# Fitting a helical minibinder to a phage tail assembly chaperone

The XkdN-like tail assembly chaperone (TAC) of a Clostridium phage poses a problem of mixed chemistry. Its binding site combines hydrophobic helical surfaces with both acidic and basic side chains, so a partner must bury the former while accommodating the latter.

Target sequence: MARVYDIISRLENGNQKPVIKLDAEHEFKINNSKAAAFKIMALADDENVKEDERLEKIIKVGLGEEAFKYIESLKLSMPNYTLVINTIMAAIGDVELEEIEKEAKKERKNPRK

Starting binder, a two-helix design: SSSENAFKLYIRITLLIALELAAVKLAEALGFSEEEIEEIRERYRAKIREAIRRLREAEEEAQ

Backbone model:
Amino acid sequence: MARVYDIISRLENGNQKPVIKLDAEHEFKINNSKAAAFKIMALADDENVKEDERLEKIIKVGLGEEAFKYIESLKLSMPNYTLVINTIMAAIGDVELEEIEKEAKKERKNPRK
Amino acid sequence: SSSENAFKLYIRITLLIALELAAVKLAEALGFSEEEIEEIRERYRAKIREAIRRLREAEEEAQ
């Protein structure tokens, strides 16, 4: 007799879909699906993609075309552009944005072996 | 220019760190073994080491 592992409540307890709020009038759902995560991991490994193009594709996968067009219109500084990318990654990894920032700073200062 | 290349490498290192954290969290949620998770960490760590090496080279050329 096969066991039944009822995981539906655990899946639904994953809560609301995460959002990024760019300003009072613009907020977008973040696509944290397994498919989006794998696409973004593949983009990170793709040696045929220029870095600027990679970052744009990550935004499109994570936030969609409408969000991408709005973000492009904002002409963000590179630090603020990086903040957008890290927010998408935090949502996909279910980690705090602060943790990503902390780990990246730590790694640049004292690279792991 | 070397300064622009250094900045792009800076962003790439941060991206790889974020991806490592995400990949490990996903693997833990899927019940991967400690050995499988360490393989994931090592794959990202190797890419991060290479990106840091290239960053140091770009910074030296800018001086």
């Amino acid at each position: 007799m096969a066991r039944v592992y009822d995981i539906i409540s655990r899946l639904e307890n994953g809560n609301q879909k995460p959002v990024i709020k760019l300003d009072a009038e613009h907020e977008f759902k973040i696509n944290n699906s397994k498919a989006a995560a794998f696409k973004i991991m593949a983009l990170a490994d793709d040696e045929n993609v220029k870095e600027d193009e990679r970052l744009e594709k990550i935004i499109k996968v994570g936030l969609g075309e409408e969000a991408f067009k709005y973000i492009e219109s904002l002409k963000l500084s590179m630090p603020n552009y990086t903040l957008v990318i890290n927010t998408i990654m935090a949502a996909i990894g279910d980690v705090e944005l602060e943790e990503i920032e902390k780990e990246a700073k730590k790694e640049r200062k004292n690279p792991r072996k | 220019s070397s300064s622009e290349n250094a900045f792009k490498l800076y962003i790439r290192i941060t991206l790889l760190i974020a991806l490592e954290l995400a990949a490990v969290k996903l693997a833990e949620a899927l019940g991967f073994s400690e050995e499988e998770i360490e393989e994931i960490r090592e794959r990202y760590r190797a890419k991060i080491r290479e990106a840091i090496r290239r960053l140091r080279e770009a910074e030296e050329e800018a001086q």

Every structure and binding effect described here was computed by a model, not measured. Each candidate was built on, and compared with, the best design so far, called the template. Replaced residues always belong to the binder, and the residues they touch to the target.

## The middle of the first helix

The first candidate was R12->H + L15->I + I52->M. R12 had sat near the like charge of target R54, L15 against I58, and I52, on the second helix, against E107 and P111. Predicted engagement of the target intensified greatly, and this became the template.

H12 hydrogen-bonded to target E51 and the A44 backbone, and rested against E51 and R54. I15 reached target I85 and M89 as well as I58, while M52 kept its predecessor's partners. Relieved repulsion and fuller hydrophobic packing probably helped, though their shares could not be separated.

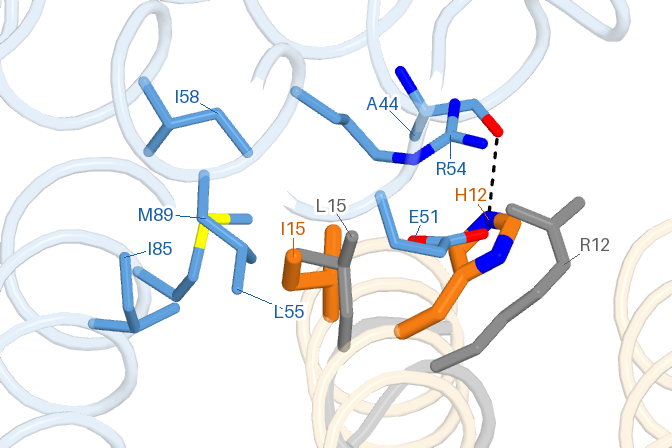
L15->I and R12->H near target A44, E51, R54, I58, I85 and M89, with old side chains gray, new ones orange and target residues blue. Here and below, any dashes link polar atoms that lie close in one sampled model; the text goes by what most predictions agree on, which may be fewer bonds.

Next came H12->M + A22->P + E59->D. H12 had made those hydrogen bonds, A22 had touched target G93, and E59 had formed a salt bridge with R108. If tested, this candidate should come out far behind the template. The model found no reliable placement for it. Proline lacks the amide hydrogen a helix needs, and methionine cannot reproduce histidine's hydrogen bonds, so either could have contributed.

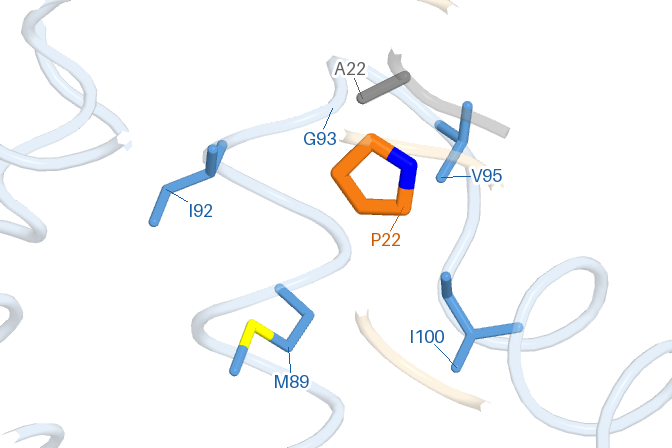
A22->P beside target M89, I92, G93, V95 and I100.

I15->V + A18->P altered two hydrophobic contacts, I15 with target I58, I85 and M89, and A18 with M89 and I100. With this pair, the binder was predicted to grip the target far worse. Its position became uncertain, plausibly because proline distorted the main binding helix while valine filled less space.

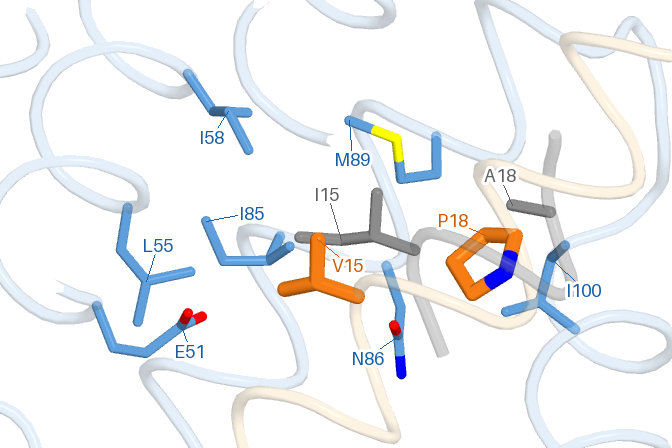
I15->V and A18->P among target I58, I85, M89 and I100.

In Y10->A + T14->N, the tyrosine had lain against target A104 and R108, while the threonine had touched A104 and hydrogen-bonded to N86. The consequence was a large improvement in computed binding, and both replacements entered the template.

A10 only grazed target R108, and N14 kept the hydrogen bond while settling against N86. Binder I11 gained contact with target Y81, and binder M52 with target R108. Removing the ring may have let the helices seat better, and an amide suits a neighboring amide, but neither replacement was tried alone.

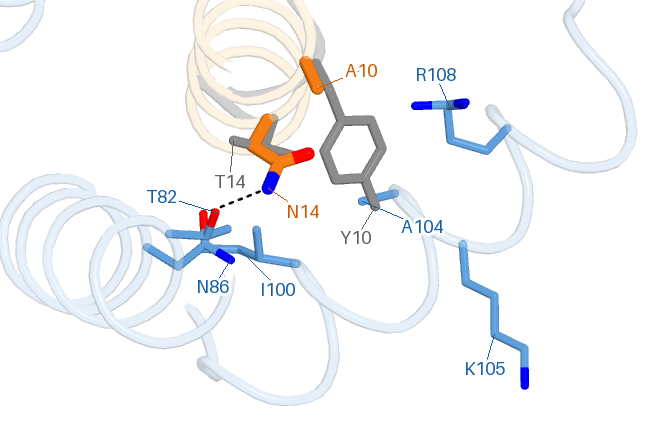
T14->N and Y10->A near target N86, A104 and R108.

## Along both helices

I17->E + R54->V + E59->R replaced an isoleucine lying on target E103, A104 and E107, together with two salt-bridging residues, binder R54 paired with target E51 and binder E59 with target R108. This binder was expected to bind far less avidly than the template. No convincing complex emerged. The replacements would have put acid beside acids at position 17 and base beside base at 59, making repulsion a likely cause.

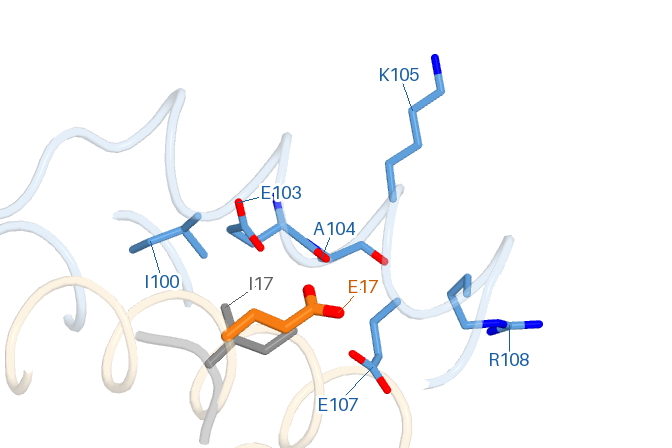
I17->E laid onto the template's pose, near target E103, A104 and E107.

The next candidate was N5->L + F7->S + R54->K. N5 had lacked a steady partner, F7 had touched target M78 and Y81, and binder R54 had bridged to target E51. Modelled engagement intensified, and the candidate became the template.

L5 now lay against target E51, S7 still touched M78, and K54 made no lasting contact. Binder H12 added a hydrogen bond to target R54. The new contacts, or reduced bulk at position 7, may have outweighed the lost salt bridge.

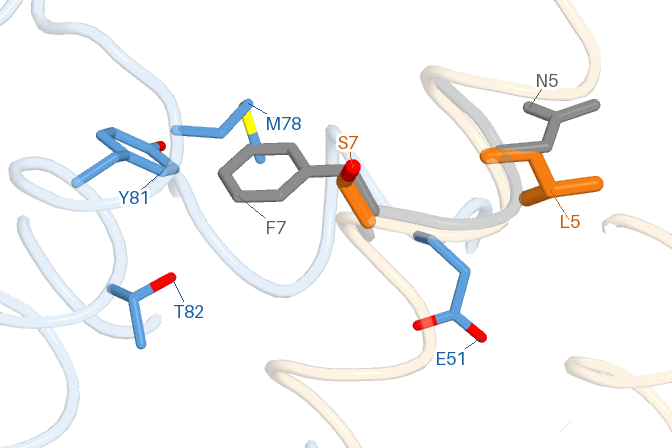
F7->S and N5->L with target E51, M78, Y81 and T82.

I11->L + L21->F + I48->V exchanged hydrophobic side chains for others. I11 had nestled among target L55, Y81, T82 and I85, L21 against E99, I100 and E103, and I48 against E107. In a test, this candidate would be expected to finish far behind the template. The model could not place it with confidence, suggesting that shape mattered as well as hydrophobicity at one or more of these positions.

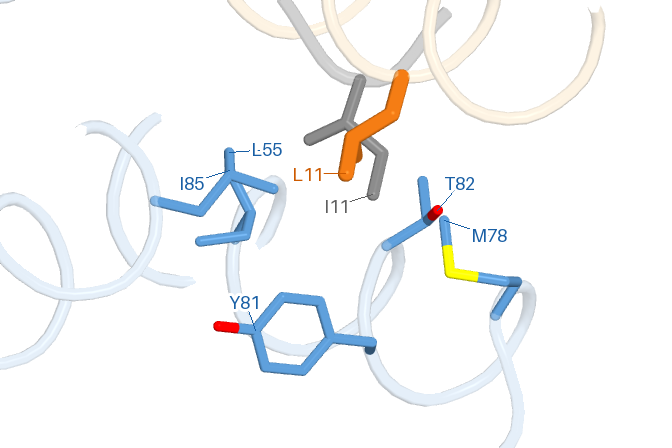
I11->L among target L55, Y81, T82 and I85.

S7->A + H12->K + L55->Y involved the serine on target M78, the histidine bonded to A44, E51 and R54, and binder L55, which rested on target R108. The predicted grip was much worse.

A7 kept its contact, but Y55 scarcely reached target R108. K12 formed a salt bridge with target E51, yet lost histidine's hydrogen bonds and brought positive charge back beside R54. Binder L5 and L9 also left target E51. One new salt bridge apparently could not offset these losses.

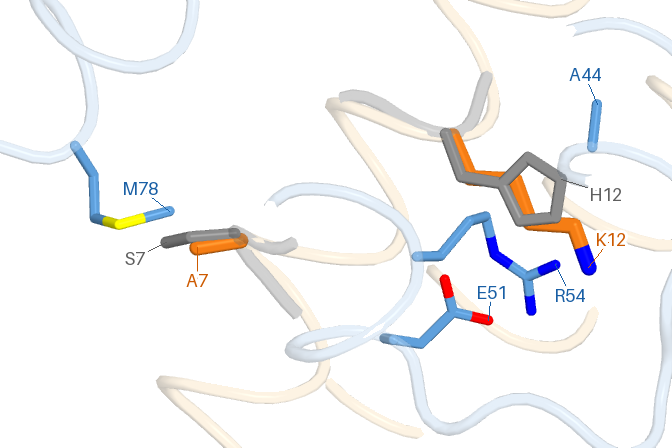
H12->K and S7->A near target A44, E51, R54 and M78.

## The target's basic tail and the central face

In S7->F + R49->D, the serine had touched target M78, and the arginine had lain along K113, hydrogen-bonding to its backbone. Here, computed binding worsened.

F7 touched only target M78. D49 lost K113 and approached the like charge of E107, while binder E20 lost its salt bridge to target R112. Either the restored bulk or the altered charge could have been responsible.

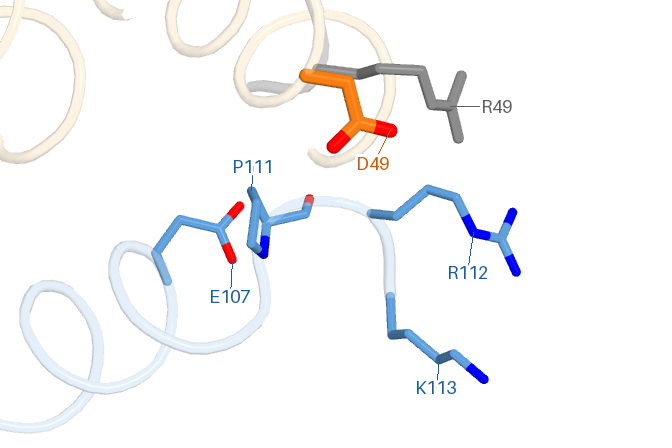
R49->D near target E107, R112 and K113.

E20->D + R49->P + M52->Y changed the partner of target R112, the partner of K113, and the methionine spanning E107, R108 and P111. This binder was predicted to bind much less avidly than the template.

D20 kept the salt bridge, P49 touched target R112, and Y52 hydrogen-bonded to the R108 backbone but left E107. New contacts appeared at target K34, F38 and M41, while binder K47 lost its bridge to target D45. Proline may have bent the second helix and shifted the fit.

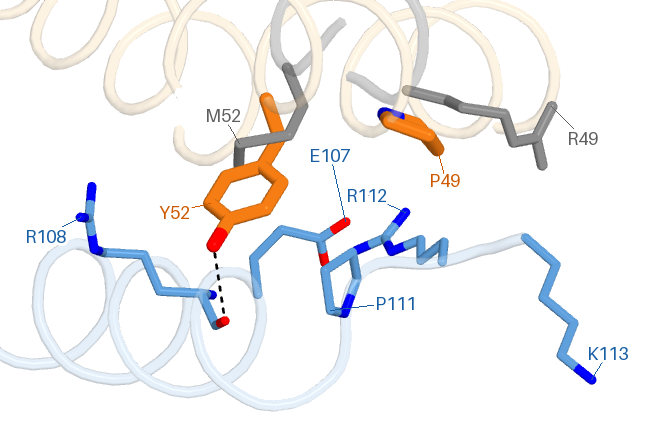
M52->Y and R49->P beside target E107, R108, P111, R112 and K113.

H12->R + N14->F + E59->Y replaced three polar partners, those of the target's A44, E51 and R54 cluster, of N86 and of R108. Predicted engagement waned sharply, leaving no dependable pose. Arginine presumably revived the repulsion with target R54, and phenylalanine's side chain could not hydrogen-bond to N86.

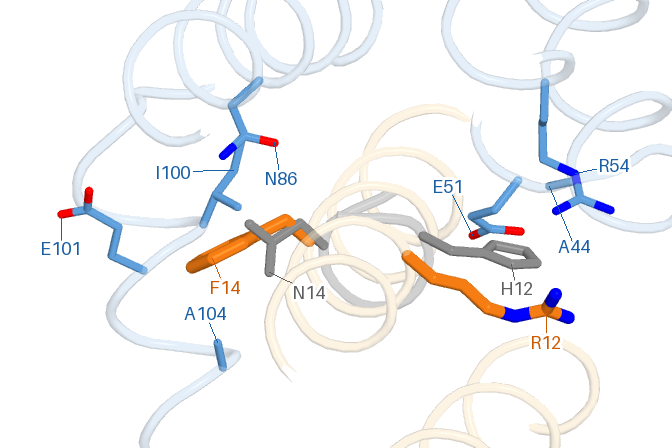
N14->F and H12->R near target A44, E51, R54 and N86.

Then came E20->Q + L21->F + R45->M. E20 had paired with target R112, R45 had pressed against that same arginine despite their shared charge, and L21 had covered E99, I100 and E103. If tested, this combination should trail the template by a wide margin.

Q20 found no steady partner, M45 moved to target E107, and F21 touched V95 and E103, giving up E99 and I100. Farther away, binder L5 and L9 lost target E51. The larger ring may have displaced the helix, a suspicion consistent with the earlier F21 candidate.

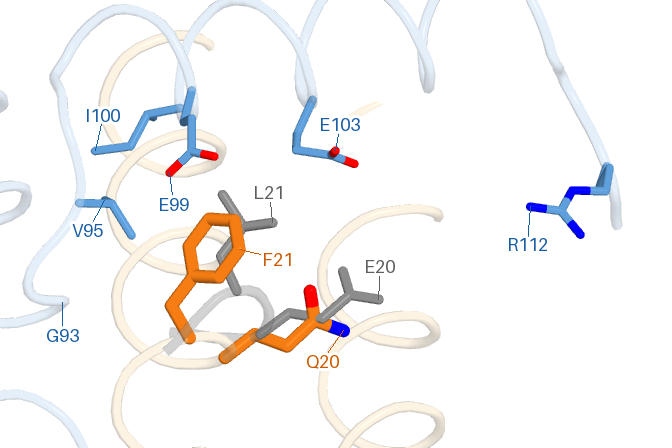
L21->F and E20->Q near target V95, E99, I100, E103 and R112.

H12->R + A18->E + E59->I replaced the hydrogen-bonding histidine, the alanine against target M89 and I100, and the glutamate paired with R108. The modelled grip was far worse, and the binder's placement was unresolved. Besides restoring arginine near target R54, this candidate would have pushed a charge into a hydrophobic contact, probably at considerable cost.

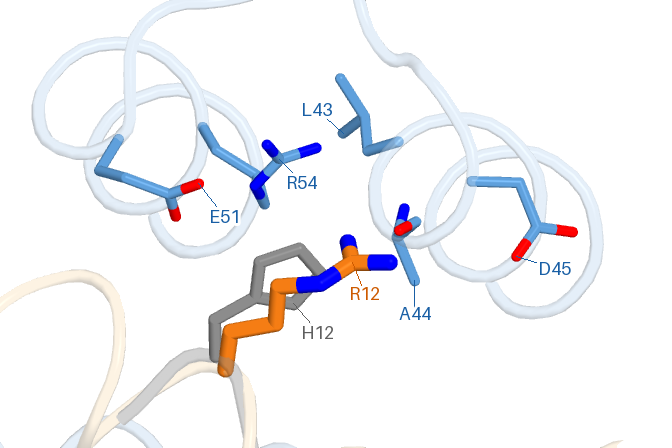
H12->R laid onto the template's pose, near target A44, E51 and R54.

## The rim of the site

In K8->Q + E20->R, the lysine had rested on target D52 and L55, and the glutamate had bridged to R112. The effect on predicted binding was a decline.

Q8 kept both contacts and added target E51, while R20 traded R112 for salt bridges with E103 and E107. Binder H12 lost its hydrogen bond to target R54. These seemingly reasonable contacts did not clearly explain the result.

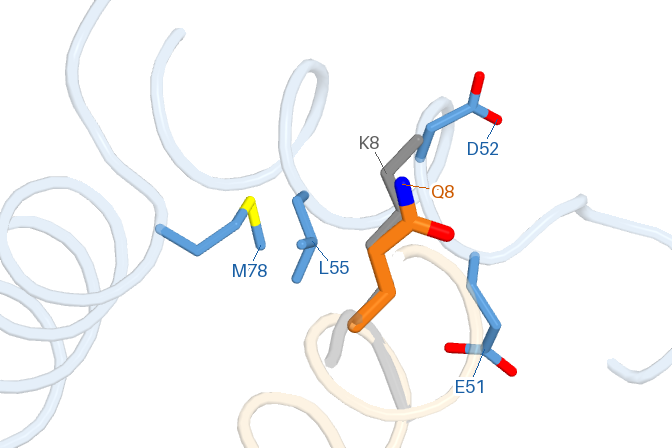
K8->Q beside target E51, D52 and L55.

L9->F + L19->M + I48->F concerned residues touching target E51, the M41 and M89 pair, and E107, respectively. The resulting binder was expected to bind far less avidly than the template.

F9 stayed on target E51, M19 exchanged M89 for A44, and F48 shifted from E107 to R112. Binder H12 lost its bond to target R54, and binder M52 left target E107. The new side chains may have pried apart neighboring contacts.

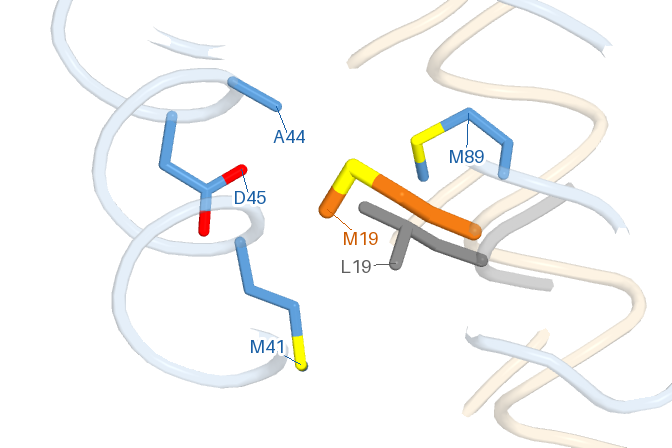
L19->M among target M41, A44, D45 and M89.

K8->Q + R49->D combined changes to the lysine on target D52 and L55 and the arginine bonded to the K113 backbone. Computed engagement persisted essentially unchanged, and the template was retained.

Q8 kept both partners. D49 again lay near target E107 and binder E20 again lost target R112, but binder R45 gained a possibly compensating salt bridge with target E107. Since this pair was tolerated, S7->F and E20->R became the likelier culprits in the earlier pairs, although neither was isolated.

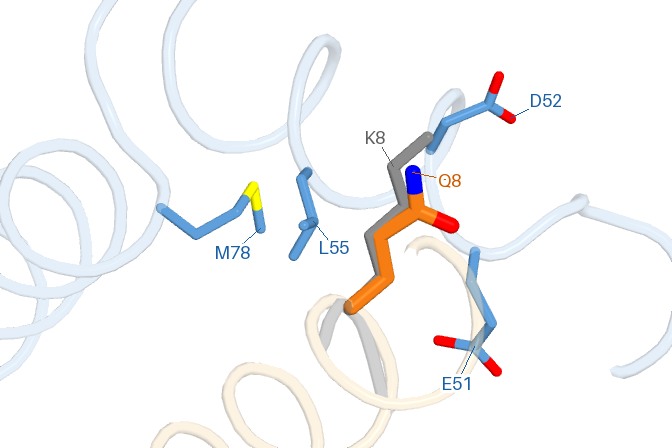
K8->Q near target E51, D52, L55 and M78.

## The whole interface

The best design carried N5->L + F7->S + Y10->A + R12->H + T14->N + L15->I + I52->M + R54->K. It had a confidently modelled interface and was predicted to bind far better than the starting design.

Final binder: SSSELASKLAIHINILIALELAAVKLAEALGFSEEEIEEIRERYRAKIREAMRKLREAEEEAQ

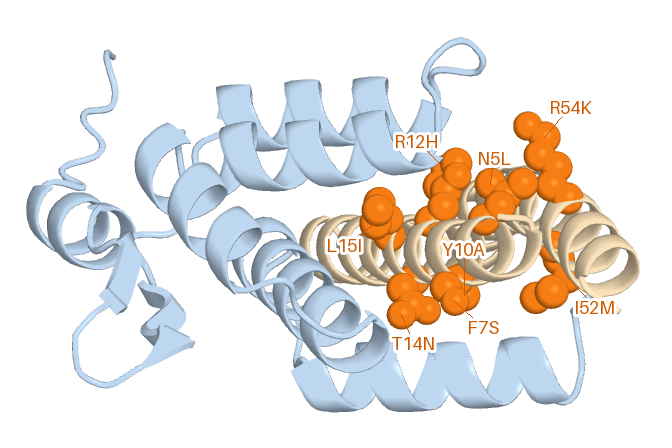
The final complex, with the target pale blue, the binder pale orange and side chains that differ from the start as orange spheres.

Because replacements came in groups, the lessons for single positions remain inferences. The predictions favor a first helix that lays aliphatic side chains along the target: I11 against L55, Y81 and I85, I15 against I58, I85 and M89, a small A18 against M89 and I100, and I17, L19 and L21 around them. Polar partners complete this face, with H12 between target E51 and R54, and N14 at target N86. Small residues appear to suit binder positions 7 and 10, and leucine position 5.

On the second helix, the predictions favor I48 and M52 over the target's E107 to P111 stretch, with E59 facing target R108. Binder K8 and R49 appear more negotiable. They disfavor proline within either helix, positive charge at position 12, acids at 17 or 18, and aromatic rings at 14, 21 or 48.